# Reshaping a nanobody against a DUF4440 protein

The target was a DUF4440 domain-containing protein from a Verrucomicrobiota bacterium.

Target sequence: MNKTKILAVYLLLMGGNAIALTEEEAKARVIAQEKAWSDAVIHHDIAKVASLLADDFIGTDGRGFVTDKAAELKEAEPPAPDSTAPRLVREDLSDFTARIYADTAILNLANTAHFSSKGKETTIKYRRTTVWVHDSSGWRCVSFHASRVVEPPTD

Starting nanobody, numbered sequentially along the chain: QVQLQESGGGLVQSGGSLRLSCAASRNILSLKLTGWYRQAPGNQRELVASITSDGSTKYVDSVKGRFTISRDIAENTVYLQMNSLNPEDTAVYYCKGTELGRYFDRNYWGKGTQVTVSS

The two are predicted to dock like this:
Amino acid sequence: MNKTKILAVYLLLMGGNAIALTEEEAKARVIAQEKAWSDAVIHHDIAKVASLLADDFIGTDGRGFVTDKAAELKEAEPPAPDSTAPRLVREDLSDFTARIYADTAILNLANTAHFSSKGKETTIKYRRTTVWVHDSSGWRCVSFHASRVVEPPTD
Amino acid sequence: QVQLQESGGGLVQSGGSLRLSCAASRNILSLKLTGWYRQAPGNQRELVASITSDGSTKYVDSVKGRFTISRDIAENTVYLQMNSLNPEDTAVYYCKGTELGRYFDRNYWGKGTQVTVSS
């Protein structure tokens, strides 16, 4: 149990203000880490992605396939010159909900992913949950789960 | 990125055999699908044979019983054994690999190897 949790538990019993301040700082930090991960992938900063992910990271992408740290590092590589796959050009991350449990943070967020293919831009919407764990090195992502958002049909 | 290099093409008499090889720069088990395509002049590139990561194979009808796709996992190489060749098999043969990505699959193509079947 880290010292912040011990202090937060004590102050919660005595009025709770320190938990709110520490919790709000942790939420802001983890949201910033999530945004830094997205930015690092888009700008092909493999070293930054590696620093944000735990070595035992495991995730599930929006198609239901399992991913790990090695796969996420490959995702940050520049595309091959002759690639025909749509290229990720931007992620708009929004609608964050964060909960802190001692040294663990759970984020839920909306991700509008923008892709370019042959000069045409398309978007796909996802809902994402990420799990972050704090240790002496800071916050690292241990798990990721995404689902593709299905729009209701229109008549 | 995955690099694919074909070899084994050439000129062969009708009824003859060739074995094509496709060497991959990464572990072929990390590719969900590998396969062979061919393109004759004036035609679209068409599937010839494919093999999934779990070993399941598919063939286009015109080559069933004559061609066999296989692989050597230790050598990261996919093969196409082509028997009973006829002039209709004349084409550039391409190796293709498909890798899972977070959002979209990534497809890799070799540069191709010419197969010419004479009458």

Every structure and binding outcome here came from computation rather than experiment.

## 1. L100F

L100F was predicted to be unfavorable for binding. Leu100, in the binder's CDR3 loop, had rested against target Phe65. The bulkier phenylalanine mutant could not be placed reliably, so no new contacts explained the loss. The starting design remained the parent, the best design so far and the basis for the next mutant.

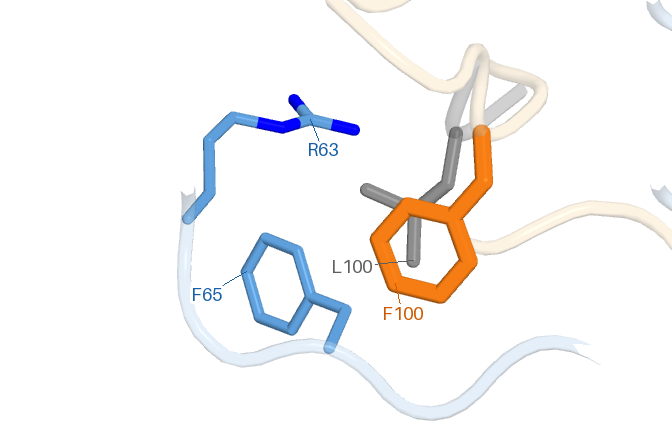
L100F near target Arg63 and Phe65, with the old side chain gray, the new one orange and target residues blue. These views use one predicted model apiece and draw its polar contacts as dashes; only those that persist from model to model count as bonds in the text.

## 2. E99Q+D105T+R106Y

Here was the deal with E99Q+D105T+R106Y: it was predicted to bind better, and it became the parent. In CDR3, Glu99, Asp105 and Arg106 had formed salt bridges with target Lys74, Arg63 and Glu75, respectively. Now Gln99 and Tyr106 lay against target Lys74, and Thr105 hydrogen-bonded to target Arg63.

Binder Arg102 and Tyr103 also gained backbone hydrogen bonds, while binder Gln1 and Phe104 lost some packing. A better-seated loop may have outweighed the lost salt bridges, though no single replacement could be credited.

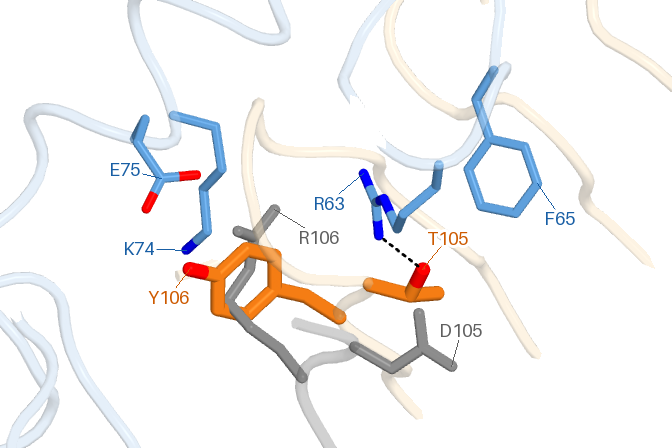
D105T+R106Y near target Arg63, Phe65, Lys74 and Glu75.

## 3. Y103R+F104Y+Y108R

For Y103R+F104Y+Y108R, the modelled interface was far worse than the parent's. In CDR3, Tyr103 had nestled among target Leu88, Ala113, Phe115 and Tyr126, hydrogen-bonding to Glu91 and Asn111. Binder Phe104 had touched target Pro86, Arg87 and Phe115, and binder Tyr108 had hydrogen-bonded to target Lys74.

No dependable complex emerged. Arginine plausibly suited the largely hydrophobic site around position 103 poorly, but any of the replacements could have contributed.

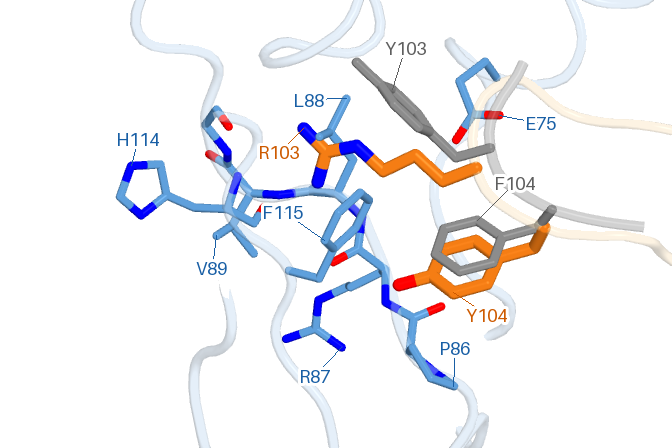
Y103R+F104Y laid onto the parent's pose, near target Glu75, Pro86, Leu88 and Phe115.

## 4. Y103G+F104Y+Y108S

Y103G+F104Y+Y108S was computed to be highly unfavorable for binding, and its position on the target was uncertain. Glycine offered neither the ring nor the hydroxyl of binder Tyr103. This mutant shared F104Y with the previous one and also removed binder Tyr108, so the cause stayed ambiguous.

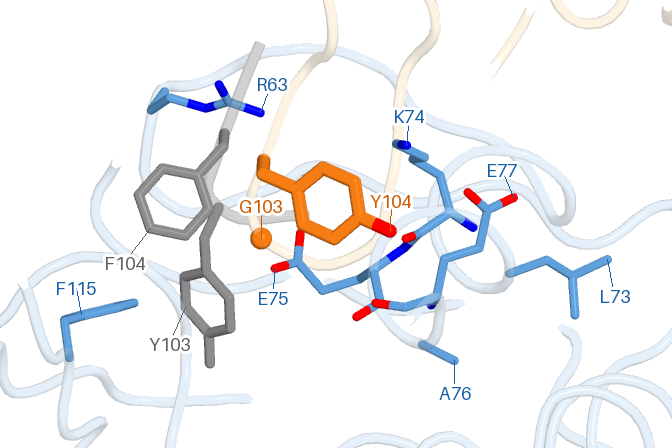
Y103G+F104Y laid onto the parent's pose, near target Arg63, Glu75 and Phe115.

## 5. R102T

The R102T mutant was predicted to bind far worse. Arg102 in CDR3 had formed salt bridges with target Glu72 and Glu91 and leaned on Phe144, despite the like charge of target Arg128 nearby. Threonine gave no convincing binding mode, probably because a short, neutral side chain could not bridge the two glutamates.

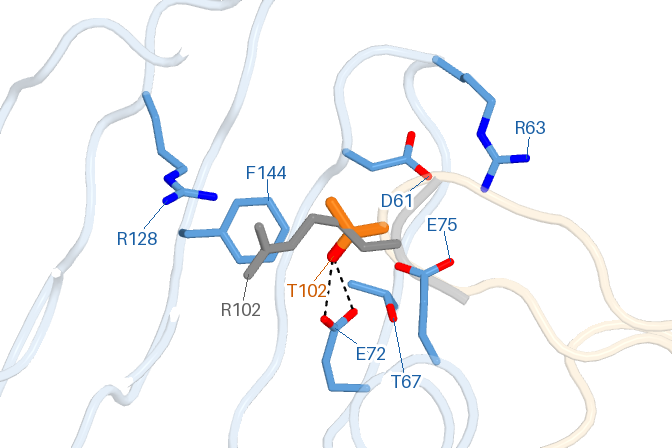
R102T near target Glu72, Glu75, Arg128 and Phe144.

## 6. G101R

With G101R, the computed interface was much poorer. Gly101 in CDR3 had made a backbone hydrogen bond to target Arg63, and the mutant had no trustworthy placement. A long, positive side chain may have been hard to accommodate near target Arg63 and Lys74.

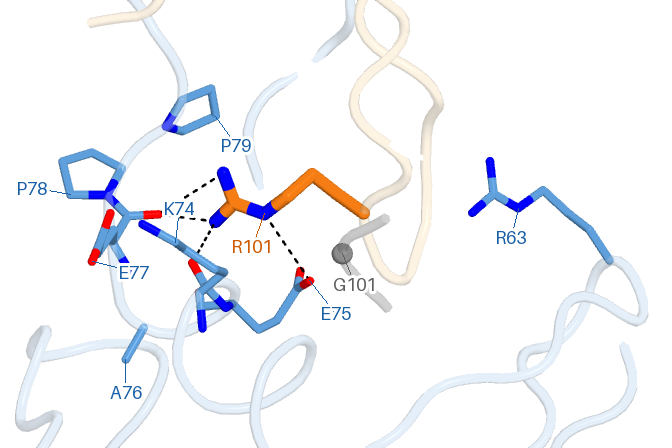
G101R near target Arg63, Lys74, Glu75 and Glu77.

## 7. L100F

On the current parent, L100F was predicted to be favorable for binding, and it was kept. Binder Phe100 preserved leucine's contact with target Phe65 and added a backbone hydrogen bond to Thr67. In the CDR1 loop, binder Ile28, Leu29 and Ser30 gained contacts with target Ala70, Asp68 and Thr67, respectively, although binder Arg26 lost its salt bridge to target Glu77.

The same replacement had hurt the starting design. Its value thus depended on E99Q+D105T+R106Y, which perhaps positioned the loop to accept a ring.

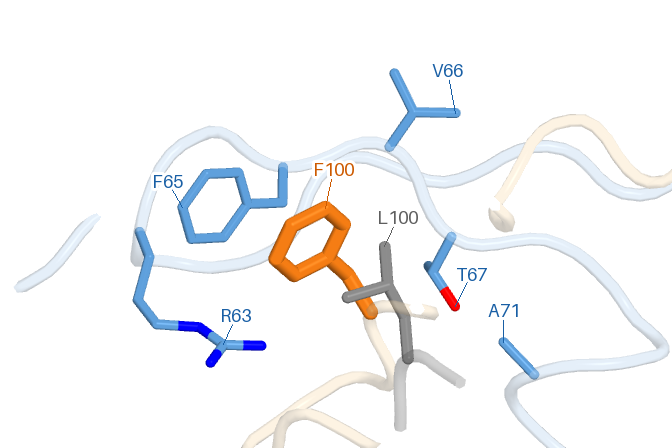
L100F near target Phe65, Val66 and Thr67.

## 8. L31I

The L31I mutant was expected to bind about the same, so the parent stayed. Neither leucine nor isoleucine at this CDR1 position made lasting contact with the target. Binder Ile28 lost its contact with target Ala70 at no evident cost.

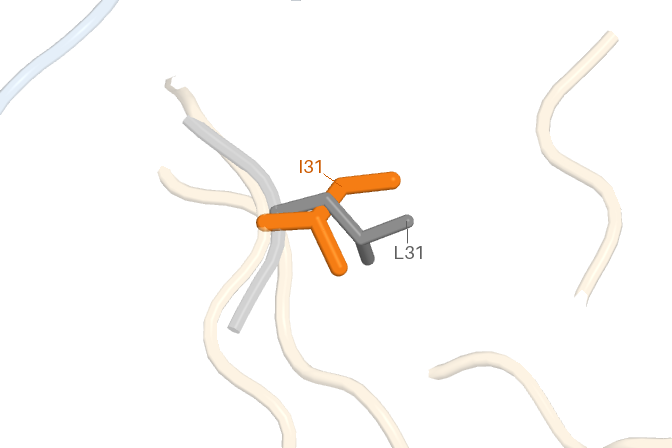
L31I, with no target residue close enough to draw.

## 9. F100P

For F100P, the predicted interface was worse. Like binder Phe100, proline touched target Phe65 and made the backbone hydrogen bond to Thr67, but binder Phe104 no longer packed against target Glu75. Keeping that bond was evidently not enough. Proline's smaller surface or constrained backbone may have spoiled the fit.

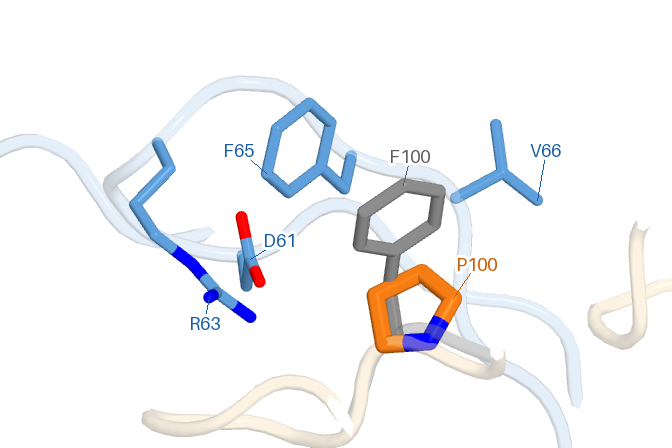
F100P near target Arg63, Phe65 and Val66.

## 10. S30Y+Y106L+Y108R

S30Y+Y106L+Y108R was modelled as unfavorable for binding. Binder Tyr30 lay against target Ile58, Val66 and Asp68 but gave up serine's side-chain hydrogen bond to Asp68. Binder Leu106 still touched target Lys74 and Glu75, without tyrosine's hydrogen bond to Glu75. Binder Arg108 put a positive charge beside target Lys74, which tyrosine had only grazed. Lost hydrogen bonds and repulsion were both plausible causes.

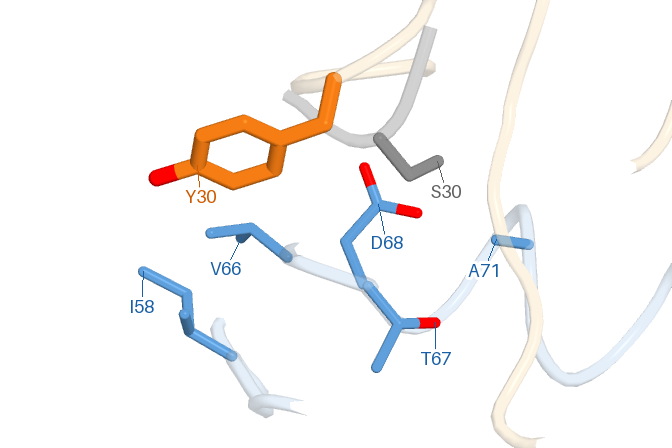
S30Y near target Ile58, Val66 and Asp68.

## 11. Y106D

Here was the deal with Y106D: it was predicted to bind far worse. Binder Tyr106 had covered target Lys74 and Glu75 and hydrogen-bonded to the latter. Aspartate kept only the Lys74 contact. A short, negative side chain was probably a poor neighbor for the glutamate.

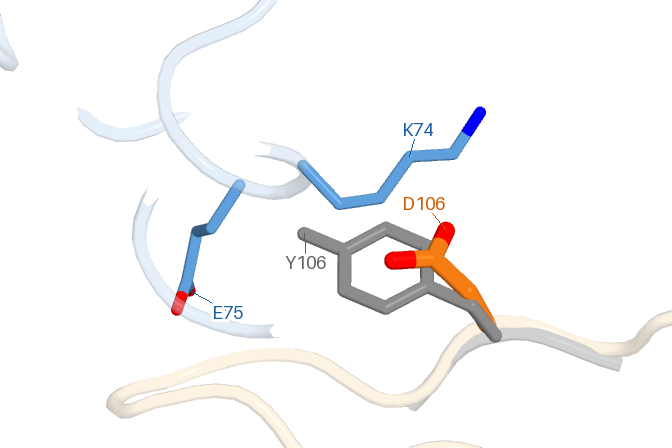
Y106D near target Lys74 and Glu75.

## 12. S30Y+R102Y+Y106Q

For S30Y+R102Y+Y106Q, modelled binding fell sharply, and no reliable arrangement was found. The parent's Ser30, Arg102 and Tyr106 had all made polar contacts with acidic target residues. Given the R102T result, losing the salt bridges to target Glu72 and Glu91 was a likely contributor.

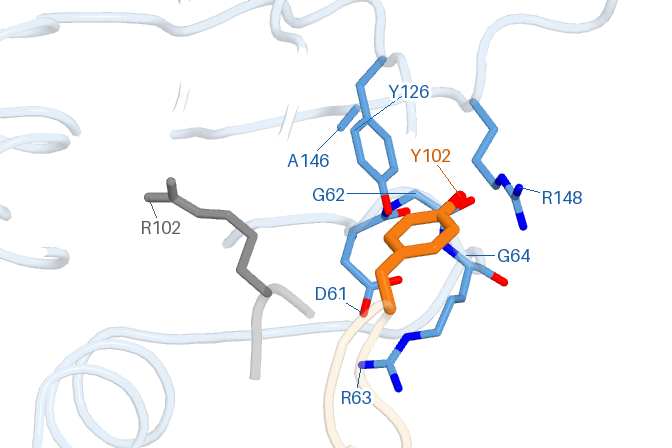
R102Y laid onto the parent's pose, near target Asp61, Arg63 and Tyr126.

## 13. L29S+T34M+F100P

L29S+T34M+F100P was predicted to be strongly unfavorable for binding. In CDR1, Ser29 lost leucine's packing against target Ile58 and its backbone hydrogen bond to Asp68, while binder position 34 had no persistent contact before or after. Binder Pro100 still engaged target Phe65 and Thr67. F100P had already hurt alone, but the contacts did not establish why this combination fell further.

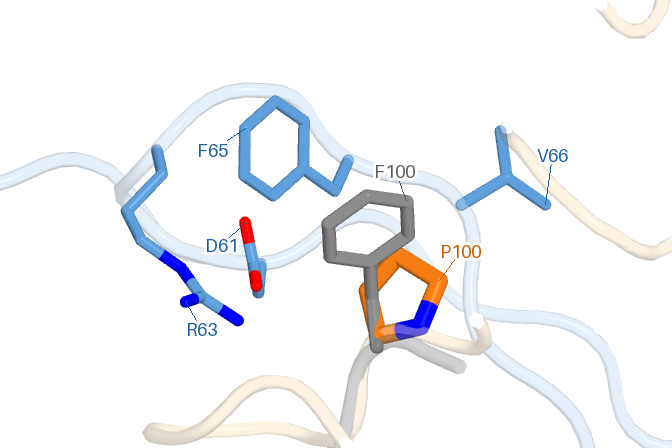
F100P near target Asp61, Arg63 and Phe65.

## 14. Y103V+F104T+Y108F

The Y103V+F104T+Y108F mutant was computed to bind much worse and could not be positioned with confidence. Binder Tyr103 and Phe104 had both pressed against target Phe115, with Tyr103 hydrogen-bonding to target Glu91, Asn111 and Arg128. Binder Tyr108 had merely brushed target Lys74, so losing the two central rings seemed the likelier explanation.

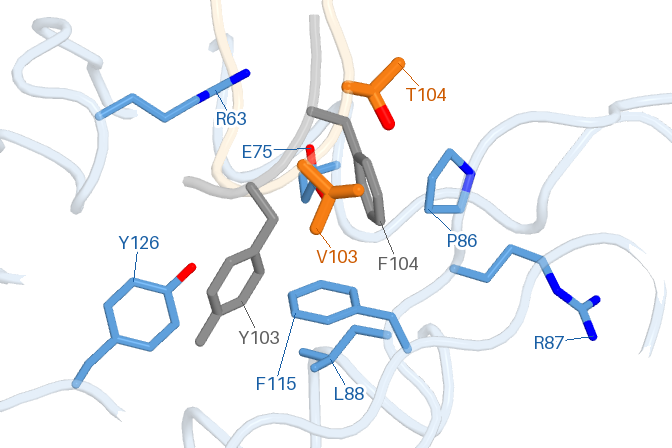
Y103V+F104T near target Pro86, Leu88, Phe115 and Tyr126.

## 15. G101T

For G101T, the interface was predicted to bind about as well as the parent's, and the replacement was not kept. Binder Thr101 retained the backbone hydrogen bond to target Arg63, touched Ala71, Lys74 and Glu75, and hydrogen-bonded to Glu75. Losses elsewhere, including the bond from binder Phe100 to target Thr67, may have cancelled those gains.

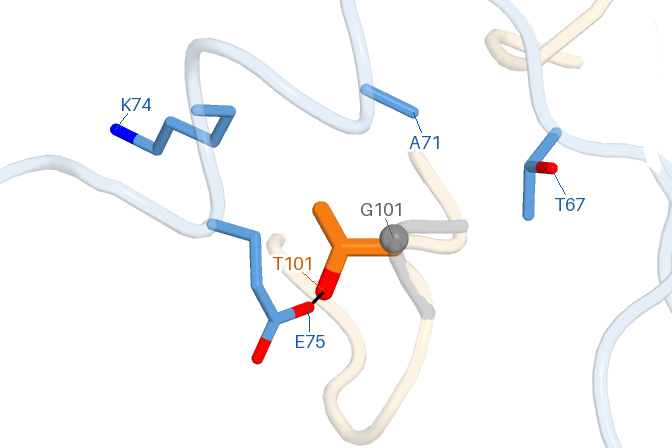
G101T near target Thr67, Ala71, Lys74 and Glu75.

## 16. L29S

L29S alone was predicted to be favorable for binding, and this mutant became the parent. Binder Leu29 had contacted target Ile58 and Asp68, whereas serine only skimmed Asp68, and binder Ile28 and Ser30 lost contacts too.

In exchange, binder Lys32 gained a salt bridge to target Asp68, and binder Arg102 a backbone hydrogen bond to target Glu72. The smaller residue may have let CDR1 settle differently. That salt bridge had not appeared when L29S came with T34M+F100P.

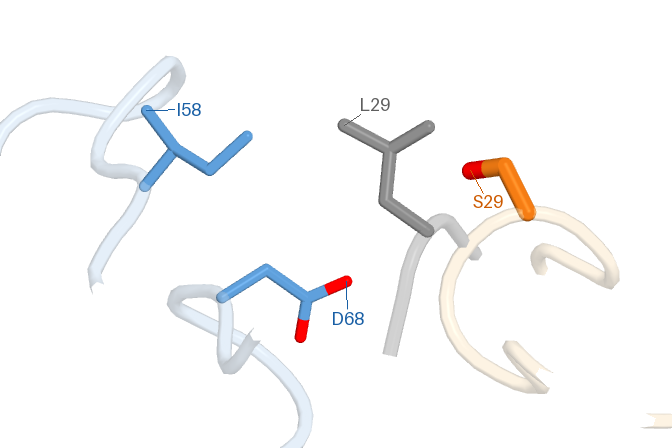
L29S near target Ile58 and Asp68.

## 17. F100L

The F100L mutant was expected to bind far worse, so phenylalanine stayed. Binder Leu100 still touched target Phe65 but lost the backbone hydrogen bond to Thr67, and binder Ser30 and Lys32 lost their bonds to target Asp68. The return of the salt bridge from binder Arg26 to target Glu77 did not compensate. In this background, the ring appeared to help seat both loops.

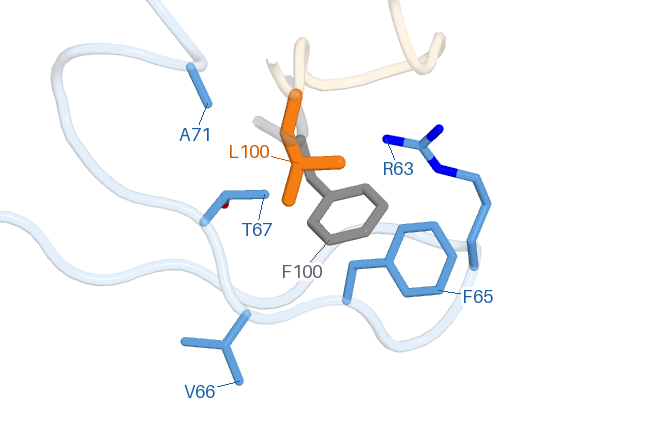
F100L near target Phe65, Val66 and Thr67.

## What this target wants from a binder

The best design was mutant 16, carrying L29S+E99Q+L100F+D105T+R106Y. It had a confidently modelled interface and was predicted to bind far better than the start.

Final sequence: QVQLQESGGGLVQSGGSLRLSCAASRNISSLKLTGWYRQAPGNQRELVASITSDGSTKYVDSVKGRFTISRDIAENTVYLQMNSLNPEDTAVYYCKGTQFGRYFTYNYWGKGTQVTVSS

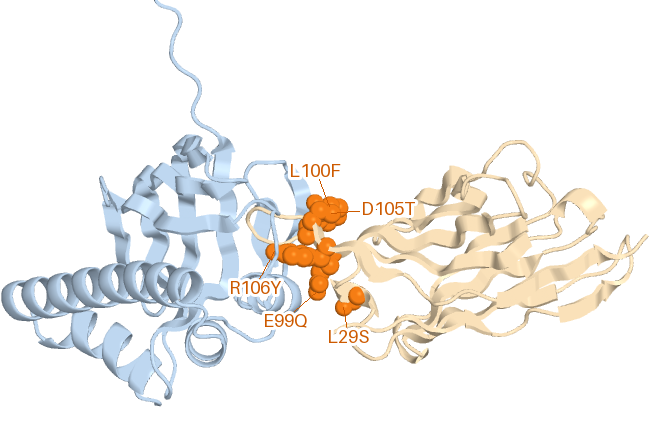
The whole final complex, with the target pale blue, the binder pale orange and side chains that differ from the start as orange spheres.

The predictions favored an interface carried by CDR3. At its center were a long, positive Arg102 reaching target Glu72 and Glu91, a Tyr103 combining hydrophobic packing with hydrogen bonds to target Glu91 and Asn111, and an aromatic Phe104 against target Pro86 and Phe115. The two aromatics were only ever changed together, so their separate shares remained unknown.

Around that center, the predictions preferred neutral Gln99, Thr105 and Tyr106 as a set, with the tyrosine lying over target Lys74 and Glu75. With that set present, they favored binder Phe100 against target Phe65, and then a small Ser29 in CDR1, with binder Ser30 and Lys32 holding target Asp68. Binder position 101 accepted glycine or threonine.

The predictions argued against replacing binder Arg102 or the aromatic pair, and against proline at 100, arginine at 101 or aspartate at 106. They also cautioned against dismissing a replacement after one setting, since L100F and L29S each appeared in a poorer mutant before improving predicted binding.